Biochemist: The target is a response regulator from Flavobacterium, possibly just one domain of it: MQNHKNMQIALVDDDSDEATIFQIALELIGIDSKFNYYERAFDFLSHIENPKNSLPDIVFVDMKMPKISGQEMIAKIKENTRFDSIKAIIYTAHISEAQKLAMEAMGPYEFFIKPTELEDLIAMLKGIISNHK

The starting design is a 93-residue minibinder: GRRRSRAEAEEAREVLIEIVRLFFIRVPFLRDPEDRREAFPVLRAFLRQARGASAEELRAVRRELGEEASAGEGEEGALEAVRILRRMARRRQ

Co-folded model of the target and the binder:
């Protein structure tokens, strides 16, 4: 059983302002974690495909990114059972009905709409991290 | 050179992170729920404008936030923190 101390958390999002917000929110929760930000999906995928690199426990992925959507990125992660330990979560400002249907077709995924209030962001992250095993 | 430019960018980011941390610590002191709801949009607007700010400009914001934390704890300090960030966000319209 993995406690939430020393948890490896990744964010893949092309908006660096969101990375700053996310990083500080994690720090305020007070969990001893390592946070890695990837502006591009390719950089994240290259990182996990290298067997010398450790895998994140949780990756938050924005749905809309250049070249590769969050949906496509999650599909690539699921293609290799070596990555089964990675909990992939869609974390986005917007998700369409078509995107929701496509995500359901790919199997069980969690998604969260980026909160518009700080308290909601803190509560969301706390809940996700506390429920991680 | 390139080393100096990278060091300046790293410093600006470090200062920005400190500003966000100082701001987040104060949000719980806002007593009016509407003020708390407005705090997050203000932070986002600040971050968007801060993309073009120099390290010196960001250090000035950090100083103002630090001074207000010392002078006015509680709700008054929190409201001032919102005002400080809003001022920066509006300055670069």
């Amino acid at each position: 059983m993995q406690n939430h101390k020393n948890m490896q958390i990744a964010l893949v999002d092309d908006d660096s302002d969101e990375a700053t917000i996310f990083q500080i929110a994690l720090e305020l929760i007070g969990i001893d974690s390592k946070f890695n930000y990837y502006e591009r999906a390719f950089d994240f995928l290259s990182h996990i495909e290298n067997p010398k690199n450790s895998l994140p426990d949780i990756v938050f992925v924005d749905m809309k990114m250049p070249k590769i959507s969050g949906q496509e990125m999650i599909a690539k992660i699921k293609e290799n059972t070596r990555f089964d330990s990675i909990k992939a979560i869609i974390y986005t400002a917007h998700i369409s009905e078509a995107q929701k249907l496509a995500m359901e077709a790919m199997g069980p995924y969690e998604f969260f709409i980026k909160p518009t209030e700080l308290e909601d962001l803190i509560a969301m992250l706390k809940g996700i991290i506390s429920n991680h095993k | 050179g390139r080393r100096r430019s990278r060091a300046e960018a790293e410093e600006a980011r470090e200062v920005l992170i400190e500003i966000v941390r100082l701001f987040f610590i104060r949000v719980p002191f806002l007593r009016d729920p509407e003020d708390r709801r407005e705090a997050f949009p203000v932070l986002r607007a600040f971050l968007r404008q801060a993309r073009g700010a120099s390290a010196e400009e960001l250090r000035a914001v950090r100083r103002e936030l630090g001074e207000e934390a010392s002078a006015g704890e509680g709700e008054e300090g929190a409201l001032e923190a919102v005002r400080i960030l809003r001022r920066m966000a509006r300055r670069r319209q």

Where do they meet?

Structural biologist: Binder helices 1 and 2 cover a hydrophobic patch around target Ile21, Ile24 and Leu118. Bordering it are the target's acidic Asp15, Asp17, Glu18, Glu27 and Glu119, and its loop from Lys114 to Glu117. All structures and outcomes here are computed predictions, not measurements.

Biochemist: Each step modifies the best design so far. What comes of binder Val20 to Ser with Arg48 to Leu?

Structural biologist: Val20, in helix 1, rests on target Thr20 and Ile24; Arg48, in helix 2, grazes target Asp17. The pair scores far below the start and yields no reliable pose. Losing a hydrophobic contact may be responsible, but the replacements can't be judged separately.

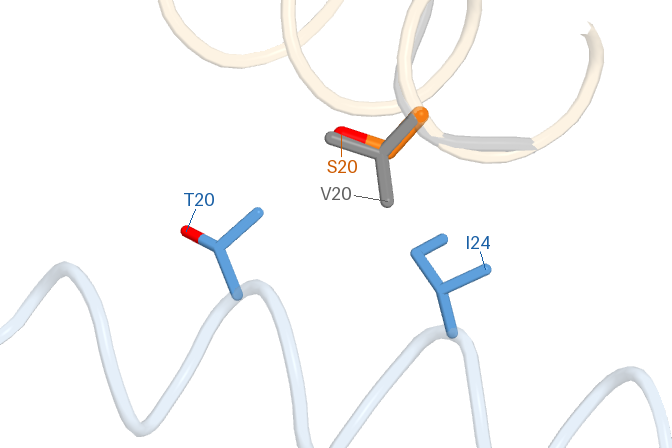
Val20 to Ser, overlaid on the earlier pose near target Thr20 and Ile24, with the old side chain gray, the new orange and target residues blue. Here and below, any dashes link polar atoms that lie close in one sampled model; the text follows the consensus of the predictions, so the two can differ.

Biochemist: And Ile17 to Thr?

Structural biologist: Ile17, in helix 1, lies against target Ile24. Predicted binding is improved, so Thr17 is carried forward. It still touches Ile24, and its smaller, partly polar side chain may suit the edge of the patch.

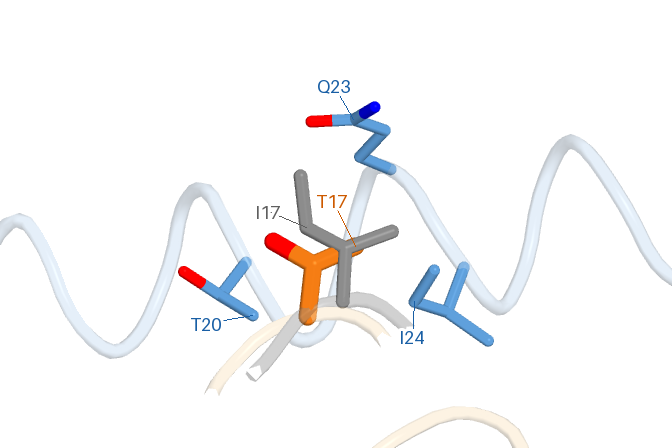
Ile17 to Thr, with target Thr20, Gln23 and Ile24.

Biochemist: What about Leu47 to Asn?

Structural biologist: Leu47, in helix 2, contacts target Asp17 and Ile21. The replacement is predicted to impair binding greatly, and the binder can't be placed with confidence. A polar amide is probably a poor partner for Ile21.

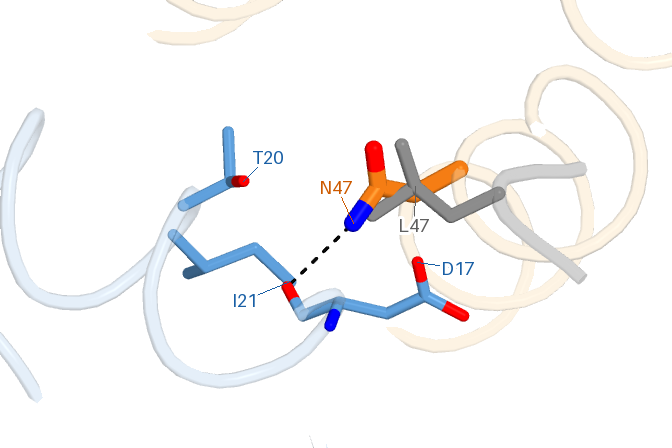
Leu47 to Asn, with target Asp17, Thr20 and Ile21.

Biochemist: How does Leu16 to Lys with Leu43 to Ala fare?

Structural biologist: Leu16, in helix 1, has no consistent target contact, while Leu43, in helix 2, touches target Ile21. This scores above the best design so far, and both replacements stay. Lys16 brushes target Asp17, and Ala43 makes no lasting contact. Binder Thr17 gains target Thr20, while binder Phe24 loses Ile21. Lysine may suit the acidic surroundings, or alanine may let the helices settle differently; neither is tested alone.

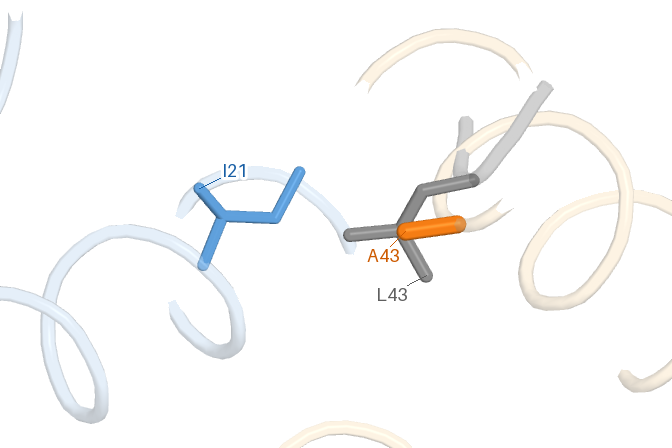
Leu43 to Ala, with target Ile21.

Biochemist: What does Arg21 to Ile do?

Structural biologist: Arg21, in helix 1, lies along target Ile24 and forms a salt bridge with target Glu27. Predicted binding is sharply reduced, with no dependable pose. Isoleucine cannot pair with the acid, and its branching near the backbone may fit poorly.

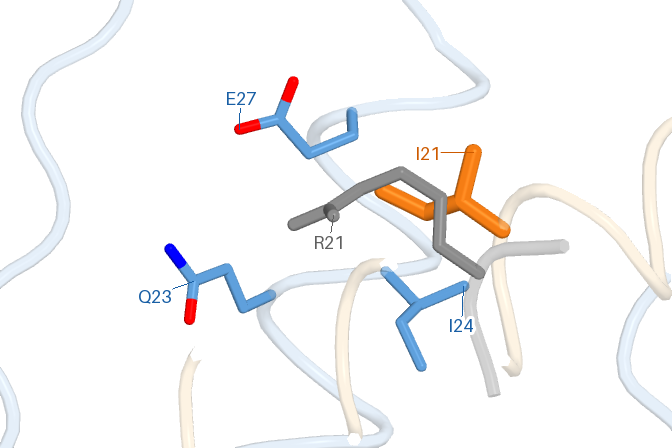
Arg21 to Ile, with target Gln23, Ile24 and Glu27.

Biochemist: And Arg21 to Lys?

Structural biologist: The same contacts with target Ile24 and Glu27 are at stake. This scores below the best design so far. Lysine keeps both, and binder Phe24 regains target Ile21, so the contacts don't explain the drop. Arginine's longer reach may matter.

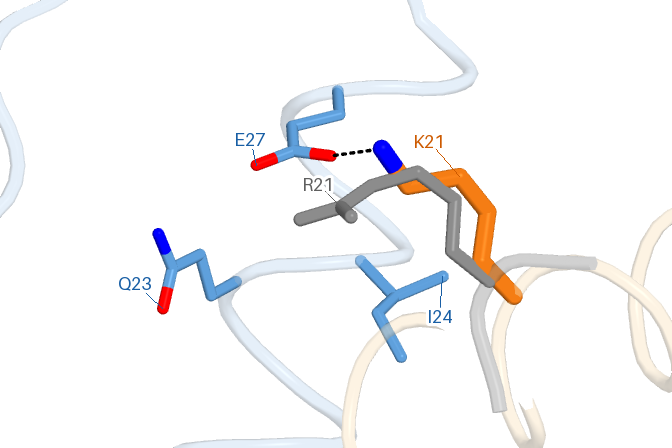
Arg21 to Lys, with target Gln23, Ile24 and Glu27.

Biochemist: What about Phe24 to Ala with Arg44 to Val?

Structural biologist: Phe24, in helix 1, sits against target Ile24 and Leu118. Arg44, in helix 2, pairs with target Glu18 and touches target Ile21. Together the replacements are predicted to impair binding severely, and no convincing pose emerges. Losing the aromatic packing, the salt bridge or both could account for it.

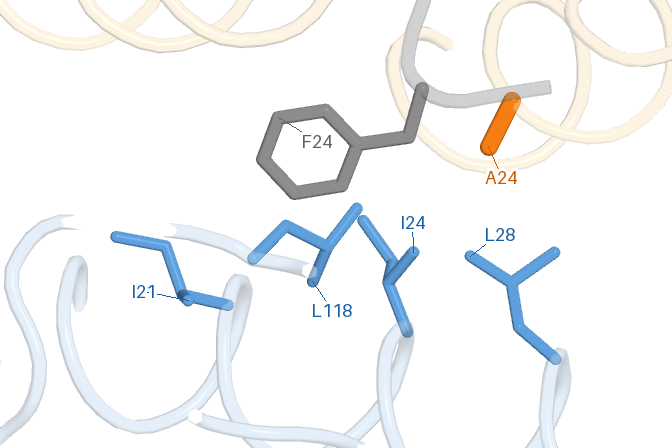
Phe24 to Ala, with target Ile21, Ile24, Leu28 and Leu118.

Biochemist: And Leu47 to Phe with Arg51 to Lys?

Structural biologist: Leu47 rests on target Asp17 and Ile21, and Arg51, a turn along helix 2, forms salt bridges with target Asp15 and Asp17. The variant scores far below the best design so far and lacks a trustworthy pose. The ring may crowd the site, or lysine may span the acids less well.

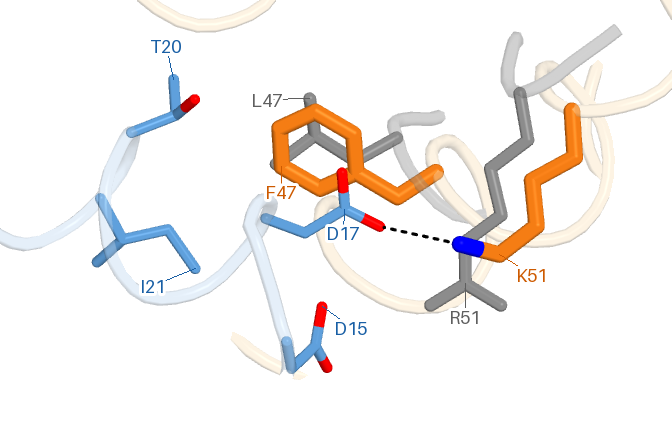
Leu47 to Phe and Arg51 to Lys, with target Asp15, Asp17, Thr20 and Ile21.

Biochemist: What happens with Pro41 to Ala?

Structural biologist: Pro41, within helix 2, only skims target Thr116. Predicted binding is greatly improved, and Ala41 is kept. It has no stable target contact itself, but binder Arg36 gains packing and a salt bridge with target Glu117. Binder Phe24 recovers target Ile21, while binder Phe40 loses target Leu121. Proline interrupts a helix's hydrogen bonds, so alanine probably lets this helix present its side chains better.

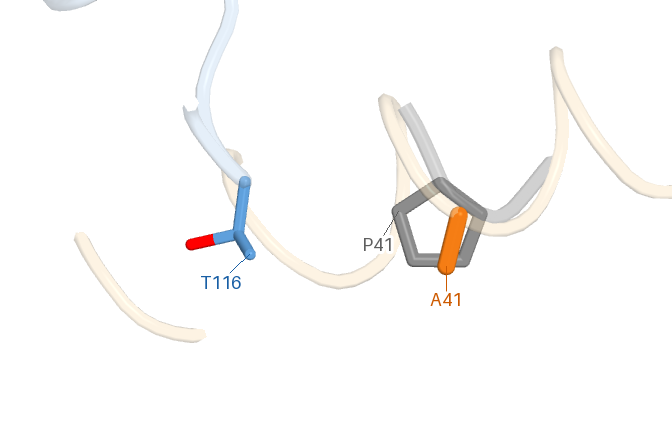
Pro41 to Ala, with target Thr116.

Biochemist: How about Leu47 to Tyr?

Structural biologist: Leu47 still contacts target Asp17 and Ile21. Tyrosine scores far below it. The ring keeps those partners and adds target Thr20, and binder Phe24 reaches target Leu28, so lost contacts aren't the explanation. The position may tolerate bulk poorly.

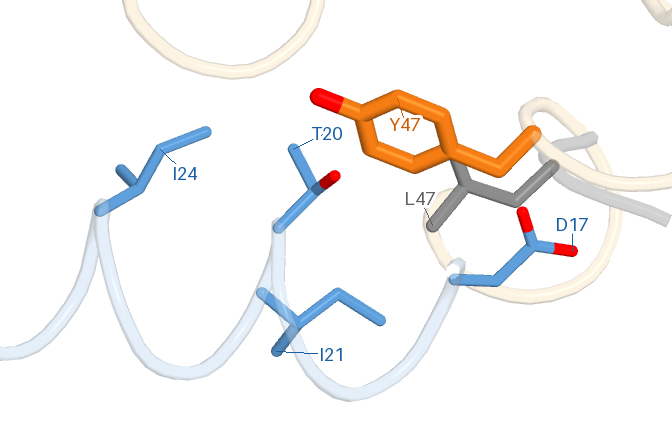
Leu47 to Tyr, with target Asp17, Thr20, Ile21 and Ile24.

Biochemist: And Phe40 to Glu with Arg51 to Trp?

Structural biologist: Phe40, in helix 2, nestles against target Ile21 and the stretch from Pro115 to Leu118; Arg51 pairs with target Asp15 and Asp17. Predicted binding is heavily reduced, and the binder's placement becomes uncertain. An acid near this acidic target's hydrophobic patch and the loss of arginine's charge are both plausible causes.

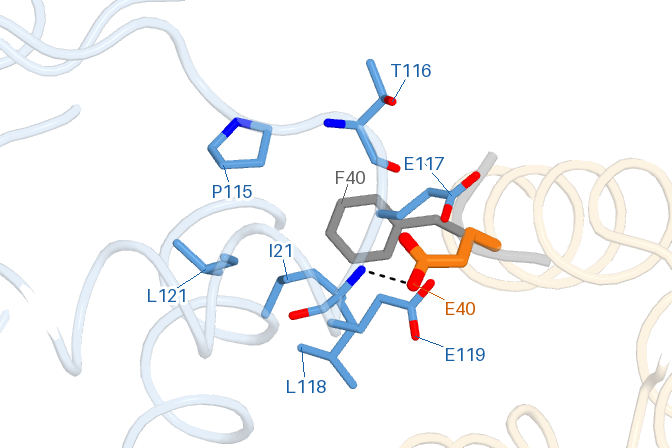
Phe40 to Glu, with target Ile21, Pro115 through Glu119, and Leu121.

Biochemist: What does Leu47 to Arg do?

Structural biologist: It replaces the leucine lying on target Asp17 and Ile21, and is predicted to impair binding strongly. No reliable pose results. Despite the nearby acids, the position seems to need a compact hydrophobic side chain, which fits the asparagine and aromatic variants too.

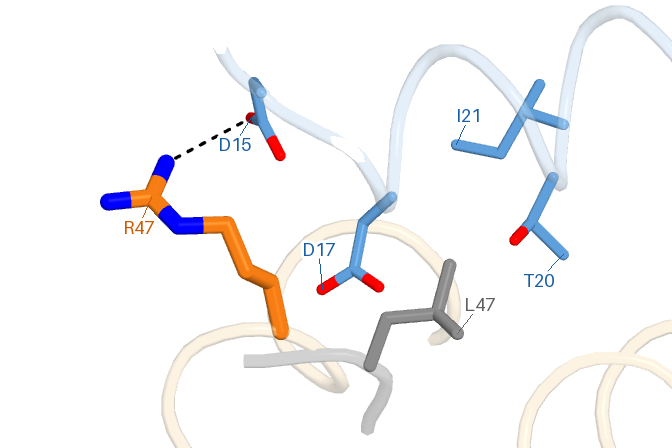
Leu47 to Arg, with target Asp15, Asp17, Thr20 and Ile21.

Biochemist: And Arg44 to His?

Structural biologist: Arg44 pairs with target Glu18, touches target Ile21 and hydrogen-bonds to the backbone of target Pro115. Predicted binding is essentially unchanged, and arginine stays. Histidine hydrogen-bonds to Glu18 and keeps Ile21, though both it and binder Phe40 are now out of contact with Pro115. A polar link to Glu18 plus some packing may be enough.

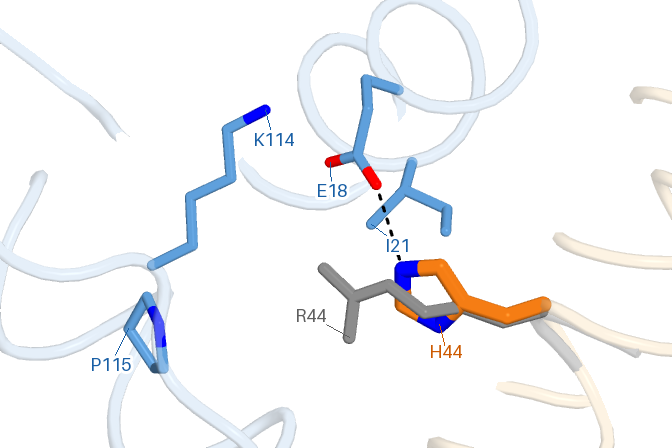
Arg44 to His, with target Glu18, Ile21, Lys114 and Pro115.

Biochemist: What about Arg21 to Leu?

Structural biologist: Arg21 engages target Ile24 and Glu27. With leucine, predicted binding is reduced. It keeps Ile24 and adds target Leu28, but the salt bridge goes, and binder Thr17 loses target Thr20. The extra packing apparently doesn't compensate, though leucine's greater ease in a helix may explain why it costs less than isoleucine.

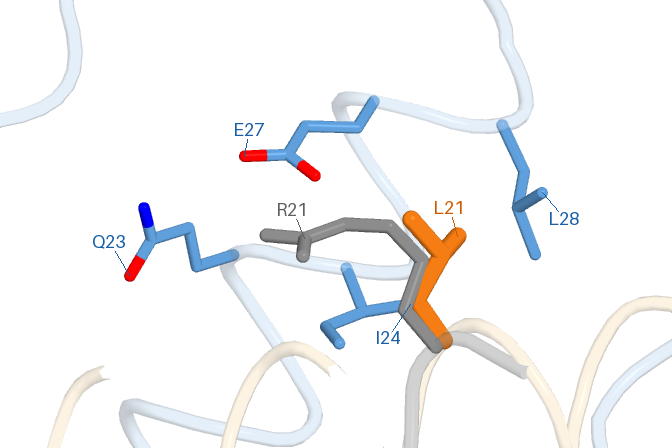
Arg21 to Leu, with target Gln23, Ile24, Glu27 and Leu28.

Biochemist: How does Arg36 to Gln with Arg37 to Lys fare?

Structural biologist: Both arginines, in helix 2, lean on target Glu117, and Arg36 forms salt bridges with it and target Glu119. This step scores far below the best design so far. Lys37 retains its contact, while Gln36 merely grazes Glu119. The lost salt bridges are the likeliest cause, though no variant isolates them.

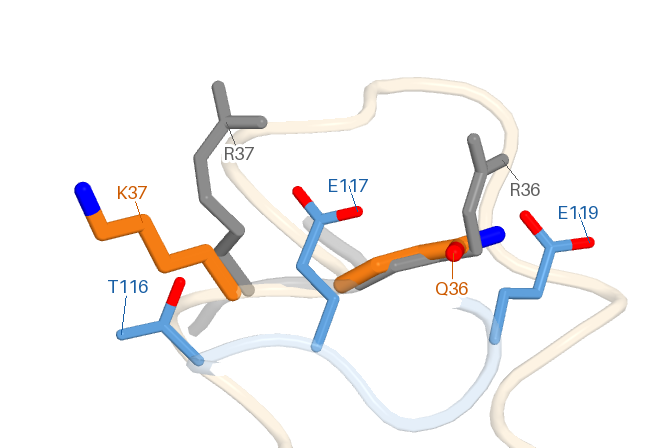
Arg36 to Gln and Arg37 to Lys, with target Thr116, Glu117 and Glu119.

Biochemist: And Val27 to His with Arg37 to Met?

Structural biologist: Val27, in helix 1, touches target Leu118, and Arg37 touches target Glu117. The pair is predicted to impair binding. Both contacts persist, leaving the cause unclear. A polar ring beside leucine or less positive charge beside glutamate could contribute.

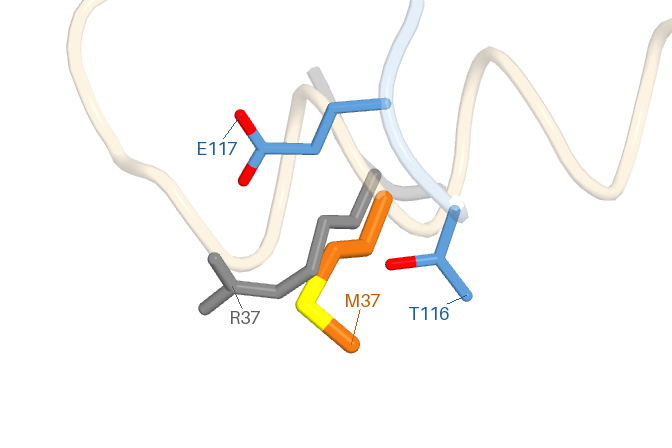
Arg37 to Met, with target Thr116 and Glu117.

Biochemist: What happens with Phe24 to Arg?

Structural biologist: Phe24 covers target Ile21, Ile24 and Leu118. Predicted binding is reduced, and the pose shifts. Arg24 lies against target Gln23, Ile24 and Glu27, forming a salt bridge with the glutamate. Binder Lys16 pairs with target Asp17, binder Val20 takes over target Thr20 from Thr17, and binder Phe23 meets target Ile24 as Val20 and Arg21 leave it. The new salt bridges apparently can't make up for the ring's hydrophobic packing.

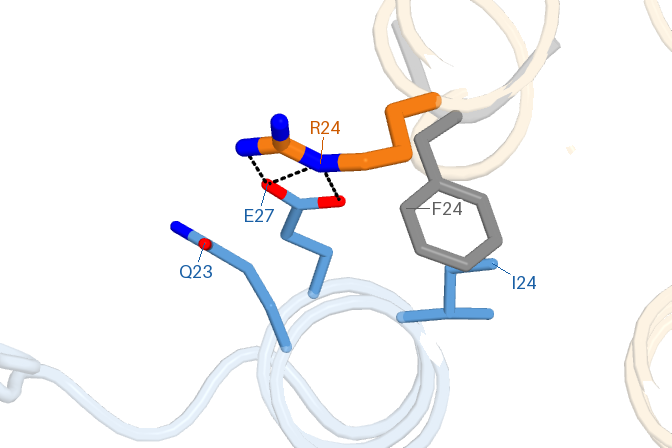
Phe24 to Arg, with the old binder overlaid on the new pose near target Gln23, Ile24 and Glu27.

Biochemist: And Phe40 to Gln?

Structural biologist: Phe40 sits against target Ile21 and Pro115 through Leu118. Glutamine scores far below it. It keeps Thr116 through Leu118 and hydrogen-bonds to the Leu118 backbone, but loses Ile21 and Pro115. Binder Phe24, Val27 and Arg36 also lose packing against target Ile21, Leu118 and Glu117, respectively. The ring probably helps seat the surrounding interface.

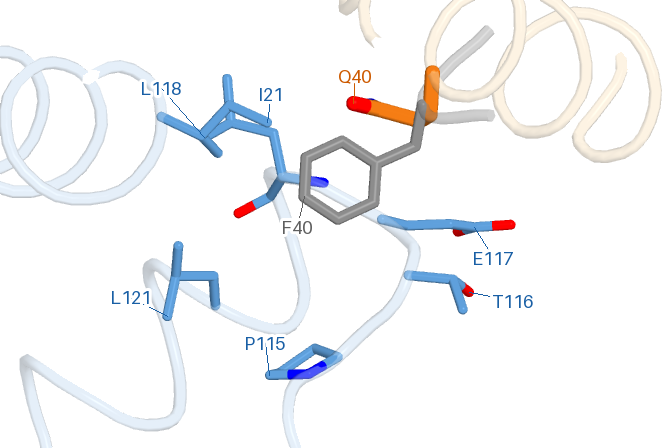
Phe40 to Gln, with target Ile21, Pro115 through Leu118, and Leu121.

Biochemist: Which design is best overall?

Structural biologist: The one carrying Leu16 to Lys, Ile17 to Thr, Pro41 to Ala and Leu43 to Ala. It scores far above the start, with a confidently predicted interface: GRRRSRAEAEEAREVKTEIVRLFFIRVPFLRDPEDRREAFAVARAFLRQARGASAEELRAVRRELGEEASAGEGEEGALEAVRILRRMARRRQ

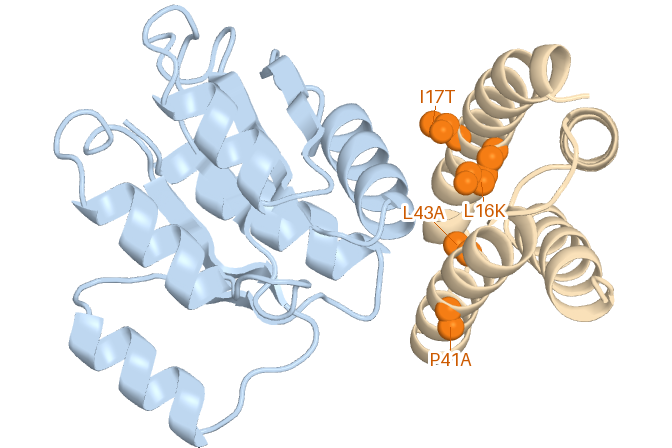
The whole final complex, with the target pale blue, the binder pale orange and side chains that differ from the start as orange spheres.

Biochemist: So what does this target want from a binder?

Structural biologist: The predictions favor a hydrophobic center ringed by positive charge. Binder Phe24 and Phe40 supply aromatic rings over target Ile21 and Leu118, flanked by Val20, Val27 and a compact Leu47. Around them, binder Arg21 pairs with target Glu27, Arg36 with Glu117 and Glu119, and Arg51 with Asp15 and Asp17. Evidence for the valines, Arg36 and Arg51 comes only from paired replacements. Binder position 44 accepts arginine or histidine facing target Glu18, and threonine suits position 17.

They also favor alanine over proline at 41, inside helix 2. They disfavor polar replacements for the central phenylalanines, polar or bulky side chains at 47, and trading away the salt bridges at 21 and 36, even when a replacement brings new contacts.